User: What is the target, and where is its site?

Reply: The target is a bacterial acyl-coenzyme A thioesterase, THEM4. Its site combines an exposed strand edge, a neighboring helix with several hydrophobic side chains, and flanking loops. All structures and binding effects here are computed rather than measured.

User: The target sequence is: MAGPEDVLNGGIIATIIDCHSICTAIADAYRRENREINTKPFIWYVTASLKIDYLRPTPIAELVTLRSRIKEVKGKKTIVLCSLYSGDEERVKAEVVAVRVPVDMWYKG

The starting minibinder is: SLHLELELPASKARPYAARALLMPQYQLLLVKYGAGNIDELVAAVRRDRGASREERAITRESKRYLEAPRMPVRWRVTVN

Predicted structure:
Amino acid sequence: MAGPEDVLNGGIIATIIDCHSICTAIADAYRRENREINTKPFIWYVTASLKIDYLRPTPIAELVTLRSRIKEVKGKKTIVLCSLYSGDEERVKAEVVAVRVPVDMWYKG
Amino acid sequence: SLHLELELPASKARPYAARALLMPQYQLLLVKYGAGNIDELVAAVRRDRGASREERAITRESKRYLEAPRMPVRWRVTVN
């Protein structure tokens, strides 16, 4: 790893981890309720906490793989574990707290 | 339990992140249809007579944004 242009920026990593983890939480909730995704009433989560450990640099020239799973569901709170890999090595490790929110503004009628 | 996997070139992560508004809706549709990428999603949504107007619109918009910068994004969904 030579210089900053050779690595994926940590802020970009945080953004894709956040989005991937929220998607995981939403999809999990639909599955646990035995409902098809995008059926009413809509399920949505927002990020309450994003804890990211940047373990090693992420090479810009390689593929990255984000892998997520649910750690815990307690009431409105879902904890998602998400790790980023490159070269089969865990480069970034994250714990994301997602909170289920009312989507009343999605239902305007 | 649900496991989601997203794979892309690191060099495409910035333009992918720039589409953050569409990423949760796009990613949710990939999970719904079991599609691994935008092309598979487009085909699946076209075959689904029950797909909503909103879902079709999100799919078309996602295709436009992902195709223009050529983002070879791959998804995998596993249930254990």

How do they meet?

Reply: The binder's first strand pairs with the target's strand edge, while its first two helices lie against the target's helix and loops. Each trial mutates the current lead, meaning the best design so far.

User: Which direction does binding move with E5→H?

Reply: Downward, in the prediction. On the binder's first strand, E5 touches target T65 and forms a salt bridge with target R67. Histidine still touches that arginine but loses the other interactions. The starting design remains the current lead.

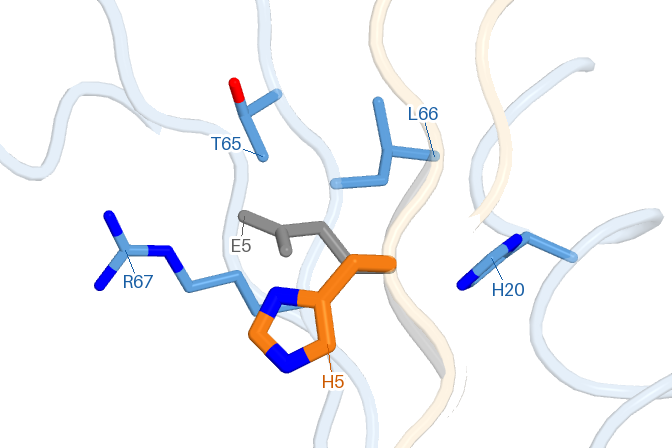
E5→H near target T65 and R67, with the old side chain gray, the new one orange and target residues blue. In every panel, a dashed line is a polar contact in that particular model; only those that persist from model to model count as bonds in the text.

User: Does W75→F do anything to binding at all?

Reply: Yes, it strengthens predicted binding and is carried forward. On the binder's second strand, tryptophan rests against target H20 and C23, whereas phenylalanine only grazes that histidine. A smaller ring may fit more easily, but the contacts alone don't explain the gain.

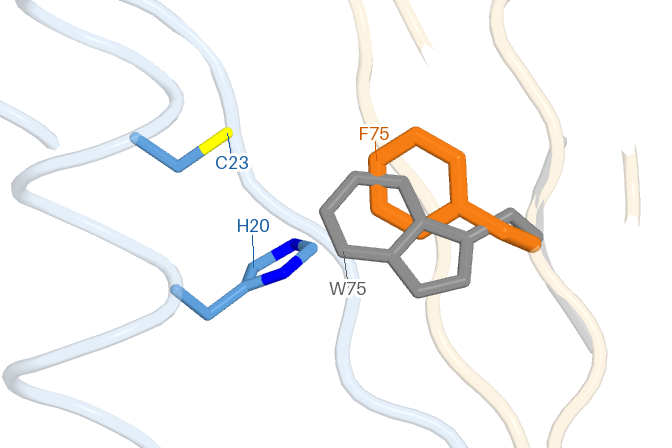
W75→F beside target H20 and C23.

User: True or false: with A10→N, the binder no longer binds as well as the current lead.

Reply: True, it is predicted to bind far less well, so alanine stays. In the binder's first helix, A10 nestles against target I60 and makes a backbone hydrogen bond with target E62. Asparagine loses that bond and merely brushes target I60 and A61. A larger, polar group probably prevents a close approach to this loop.

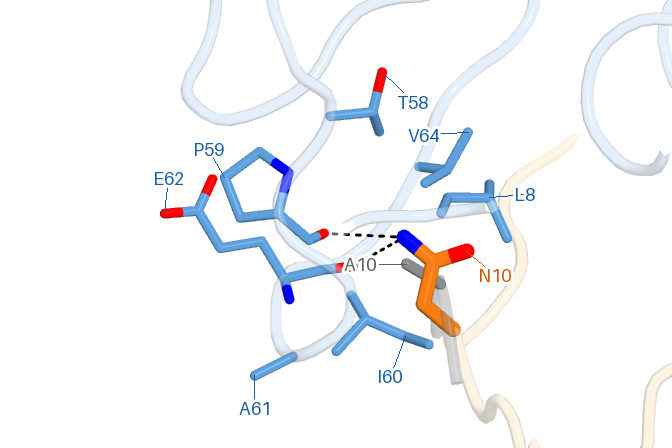
A10→N with target I60, A61 and E62.

User: Which way does binding move with L8→Y and A13→M together?

Reply: Sharply downward, as modelled, and neither is kept. On the first strand, tyrosine retains leucine's backbone bond to target V64 but loses its packing there. In the first helix, methionine extends alanine's contact with the target's L8 to target I16 and V64, while binder R14 and A17 lose contacts. Crowding is plausible, though neither mutation can be blamed alone.

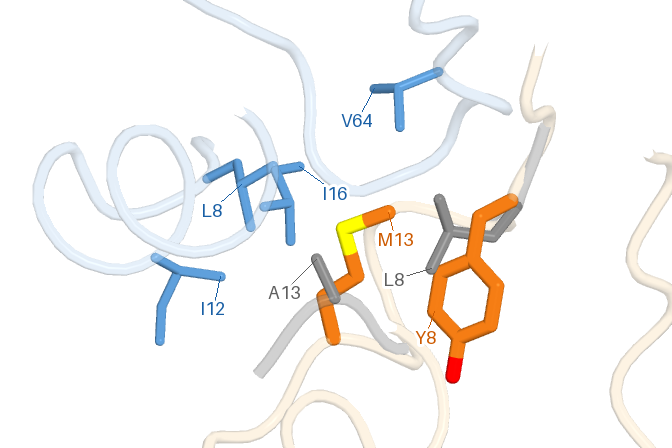
L8→Y and A13→M among target L8, I12, I16 and V64.

User: Does R14→I affect binding at all?

Reply: Yes, it greatly weakens predicted binding, so arginine stays. Both side chains reach target I12 from the first helix, leaving the drop unexplained locally. Farther away, binder L4 loses a hydrogen bond to target S68.

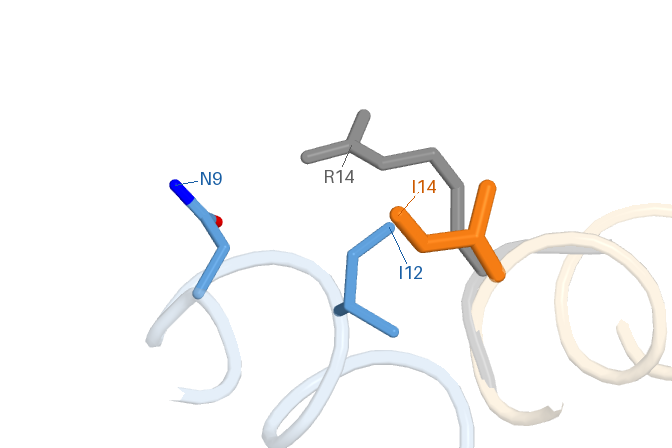
R14→I near target N9 and I12.

User: True or false: P24→L leaves the binder weaker than the current lead.

Reply: False; it is predicted to bind better, and the mutation is kept. In the current lead's second helix, proline contacts target C19. Leucine also reaches target I22, C23 and W44, and binder L21 gains contact with that tryptophan. The longer nonpolar side chain appears to fill a hydrophobic patch that proline leaves mostly uncovered.

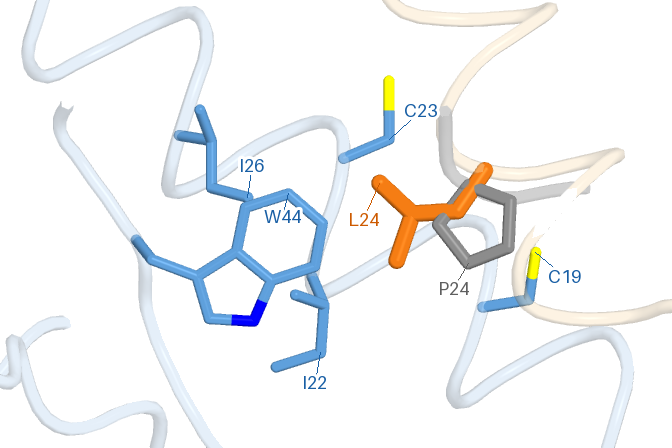
P24→L with target C19, I22, C23 and W44.

User: Where does binding go with L8→A and A10→I?

Reply: Far downward, by prediction, and both are discarded. Alanine keeps the backbone bond to target V64 but gives up leucine's packing. Isoleucine meets target I16 instead of target I60 and E62, and binder S11 loses its backbone bond to that loop. The first helix seems to lose its seating, though the mutations' effects aren't separated.

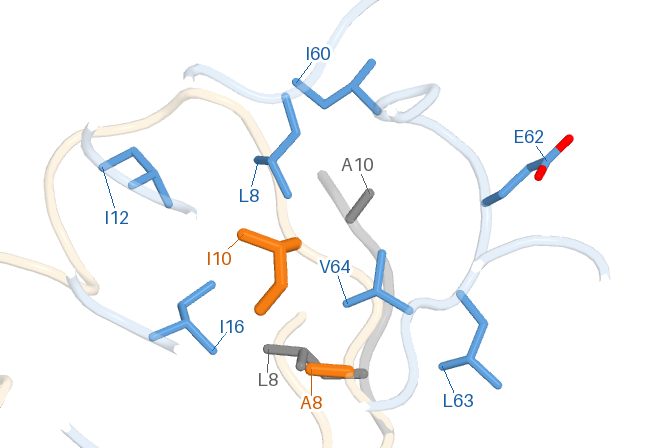
L8→A and A10→I near target I16, I60, E62 and V64.

User: Does L8→W do anything to binding?

Reply: Yes, it weakens computed binding, so leucine stays. Tryptophan preserves leucine's interactions with target V64 and adds target I16 and L66. Those contacts don't explain the loss, although the bulky ring may fit awkwardly beside the paired strands.

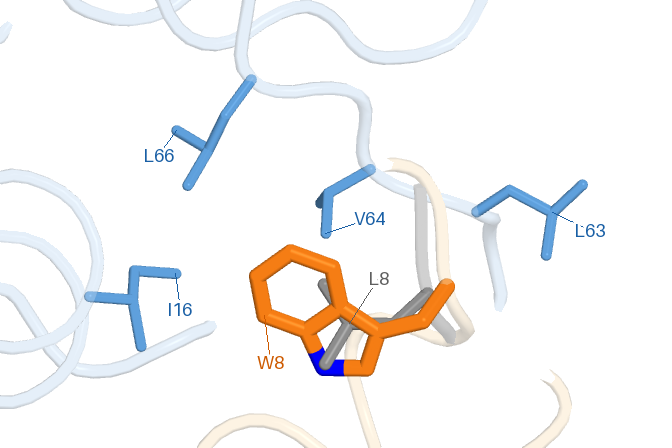
L8→W beside target I16, V64 and L66.

User: True or false: with E5→S, binding falls below that of the current lead.

Reply: False; predicted binding is about the same, and E5 is retained. Serine loses the salt bridge to target R67 and only skims the nearby residues. The bridge therefore looks dispensable, and its loss alone is unlikely to explain the histidine result.

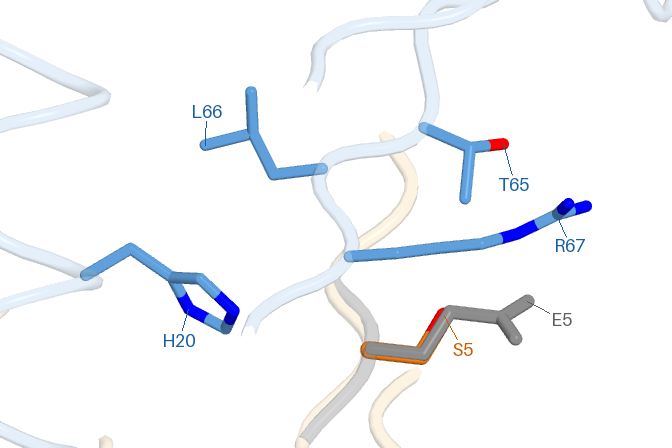
E5→S with target H20, T65, L66 and R67.

User: Which direction does binding take with L6→F and L28→R?

Reply: Steeply downward in the model, so neither is adopted. On the first strand, phenylalanine keeps the backbone bond to target L66 and adds packing there. In the second helix, arginine trades leucine's contacts with target C23, I26, A27 and I37 for target W44, and the binder shifts position. A charge may be unwelcome in that hydrophobic patch, but this pair doesn't isolate the cause.

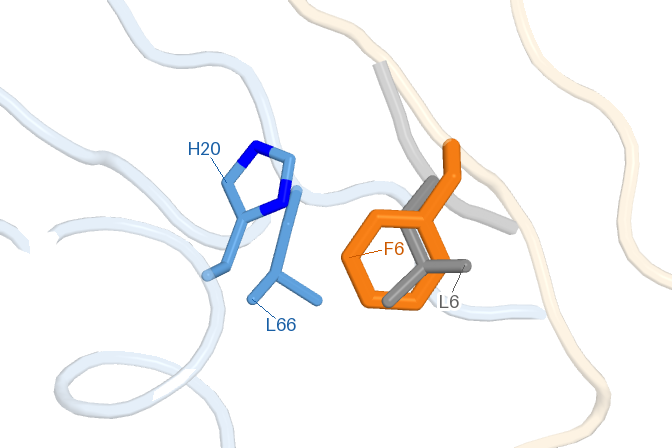
L6→F near target H20 and L66.

User: Do L24→I and Q27→N change binding at all?

Reply: Not really; the pair is predicted to be neutral and isn't carried forward. Both sit in the second helix. Isoleucine covers the same target residues as leucine, consistent with their similar chemistry. The shorter asparagine loses glutamine's hydrogen bond to target H20 and most of its contact with target C23. Opposing effects could be cancelling.

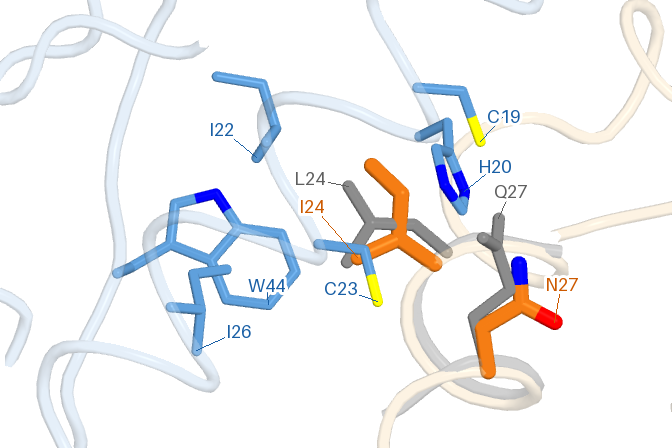
L24→I and Q27→N among target C19, H20, I22, C23 and W44.

User: True or false: with A17→I, the binder holds the target less well than the current lead does.

Reply: True, and the predicted loss is large, so alanine stays. From the first helix, A17 touches target I12 and T15. Isoleucine adds target I16, but distant contacts with the target's I37 and N38 loop are lost. Extra bulk between the helices may disturb the wider fit.

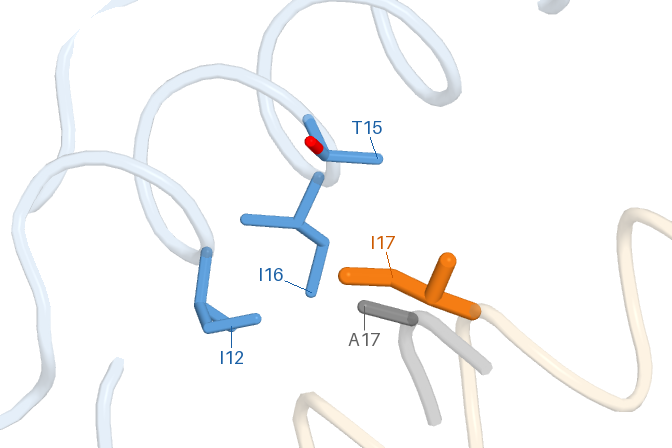
A17→I against target I12, T15 and I16.

User: Which way does V79→I move binding?

Reply: Nowhere; the prediction stays about flat, and valine remains. On the second strand, valine hardly reaches target R31, while isoleucine rests against it. This probably peripheral contact seems to add little.

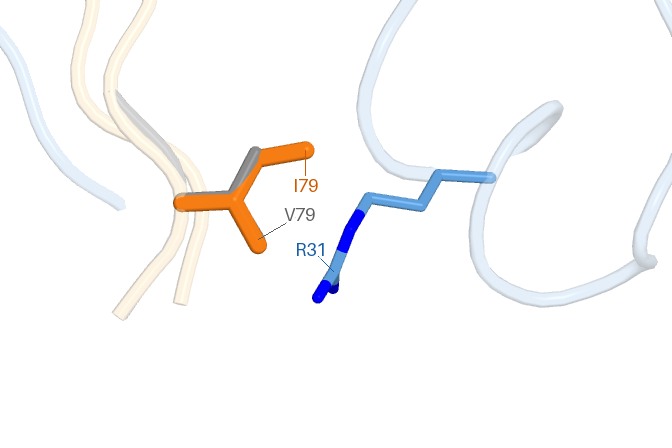
V79→I beside target R31.

User: Does K32→N make any difference to binding?

Reply: Not really, it's neutral as computed, and lysine stays. Both second-helix residues touch target I37 and hydrogen-bond to its backbone, which may be enough. Lysine's contact with target E36 disappears, as do binder E55's interactions with target N38, at no evident cost.

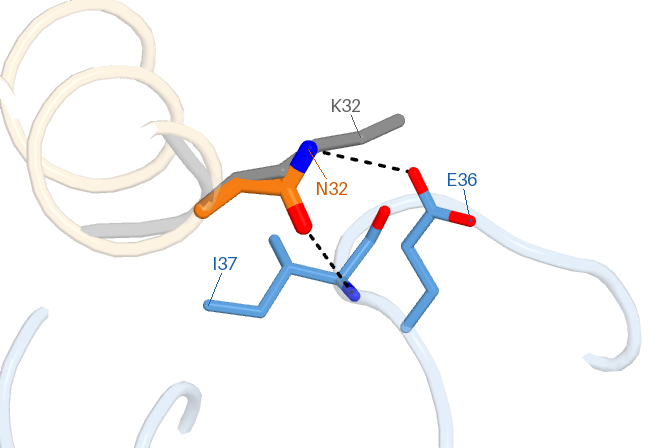
K32→N with target E36 and I37.

User: True or false: with L6→A, the binder no longer matches the current lead.

Reply: True, it is expected to bind much less well, so leucine stays. The backbone bond to target L66 survives, but binder L24 loses target C19 and I22, and binder Q27 loses its bond to target H20. Leucine may support the interface indirectly by bracing the binder's strand against its helices.

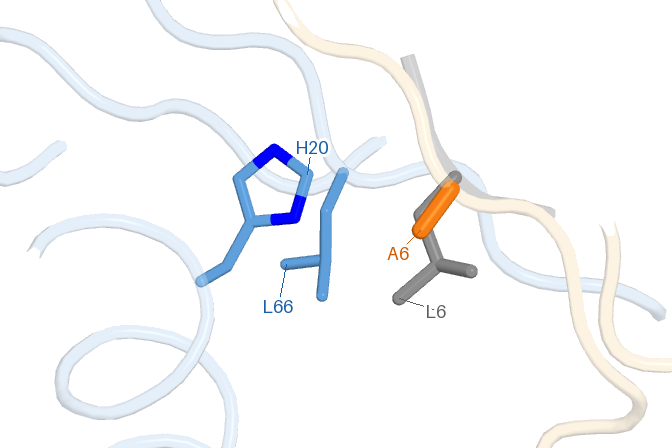
L6→A near target H20 and L66.

User: Which direction does binding move with E7→T and Y16→F?

Reply: Upward, in the prediction, and both join the current lead. Threonine, which suits strands, keeps glutamate's contact with target L63 and adds a hydrogen bond to target T65. In the first helix, phenylalanine settles against target I16, which tyrosine scarcely reaches, and binder A13 meets it too. Removing the hydroxyl may suit that nonpolar surface, but either mutation could supply the gain.

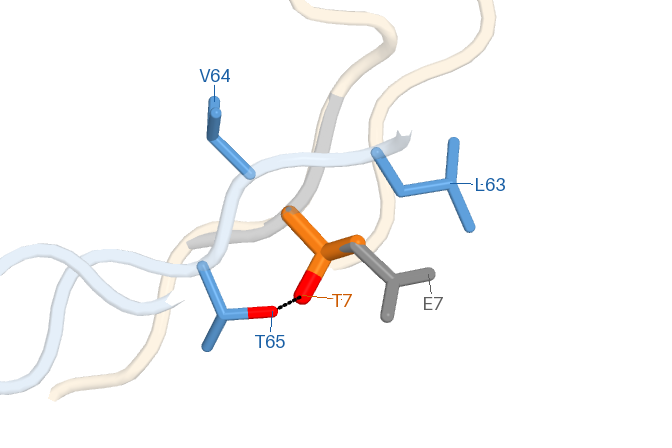
E7→T alongside target L63, V64 and T65.

User: Does L28→F do anything to binding?

Reply: Yes, it weakens predicted binding severely and is rejected. Leucine fits among target C23, I26, A27 and I37. Phenylalanine keeps only target I26 and meets target W44, with which binder L21 loses contact. Shape seems to matter here as well as hydrophobicity.

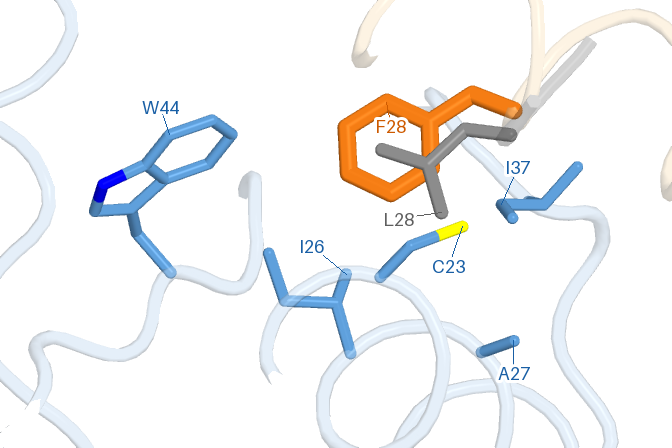
L28→F among target C23, I26, A27, I37 and W44.

User: Which design comes out best overall?

Reply: The one carrying E7→T, Y16→F, P24→L and W75→F. It is predicted to bind far better than the start, with a confidently modelled interface. Its sequence is: SLHLELTLPASKARPFAARALLMLQYQLLLVKYGAGNIDELVAAVRRDRGASREERAITRESKRYLEAPRMPVRFRVTVN

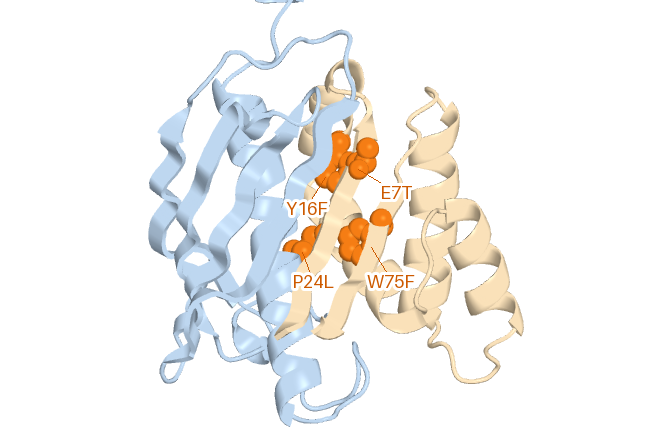
The whole final complex, with the target pale blue, the binder pale orange and side chains that differ from the start as orange spheres.

User: What does this target want from a binder?

Reply: The predictions favor a strand whose backbone pairs binder L4, L6 and L8 with target S68, L66 and V64. Leucine fares best among the residues tried at binder positions 6 and 8. Against the target's helix, they favor branched aliphatic side chains: leucine or perhaps isoleucine at binder position 24, and leucine at 28. Elsewhere on the binder, they favor small alanines at 10 and 17, arginine over isoleucine at 14, phenylalanine over tryptophan at 75, and T7 together with F16.

Binder positions 32 and 79 tolerate the substitutions tried, and position 5 accepts serine but not histidine. The predictions argue against enlarging binder positions 10 and 17, shrinking 6, or placing aromatic rings at 8 and 28. Added contact seems to help only when the surrounding fit is preserved.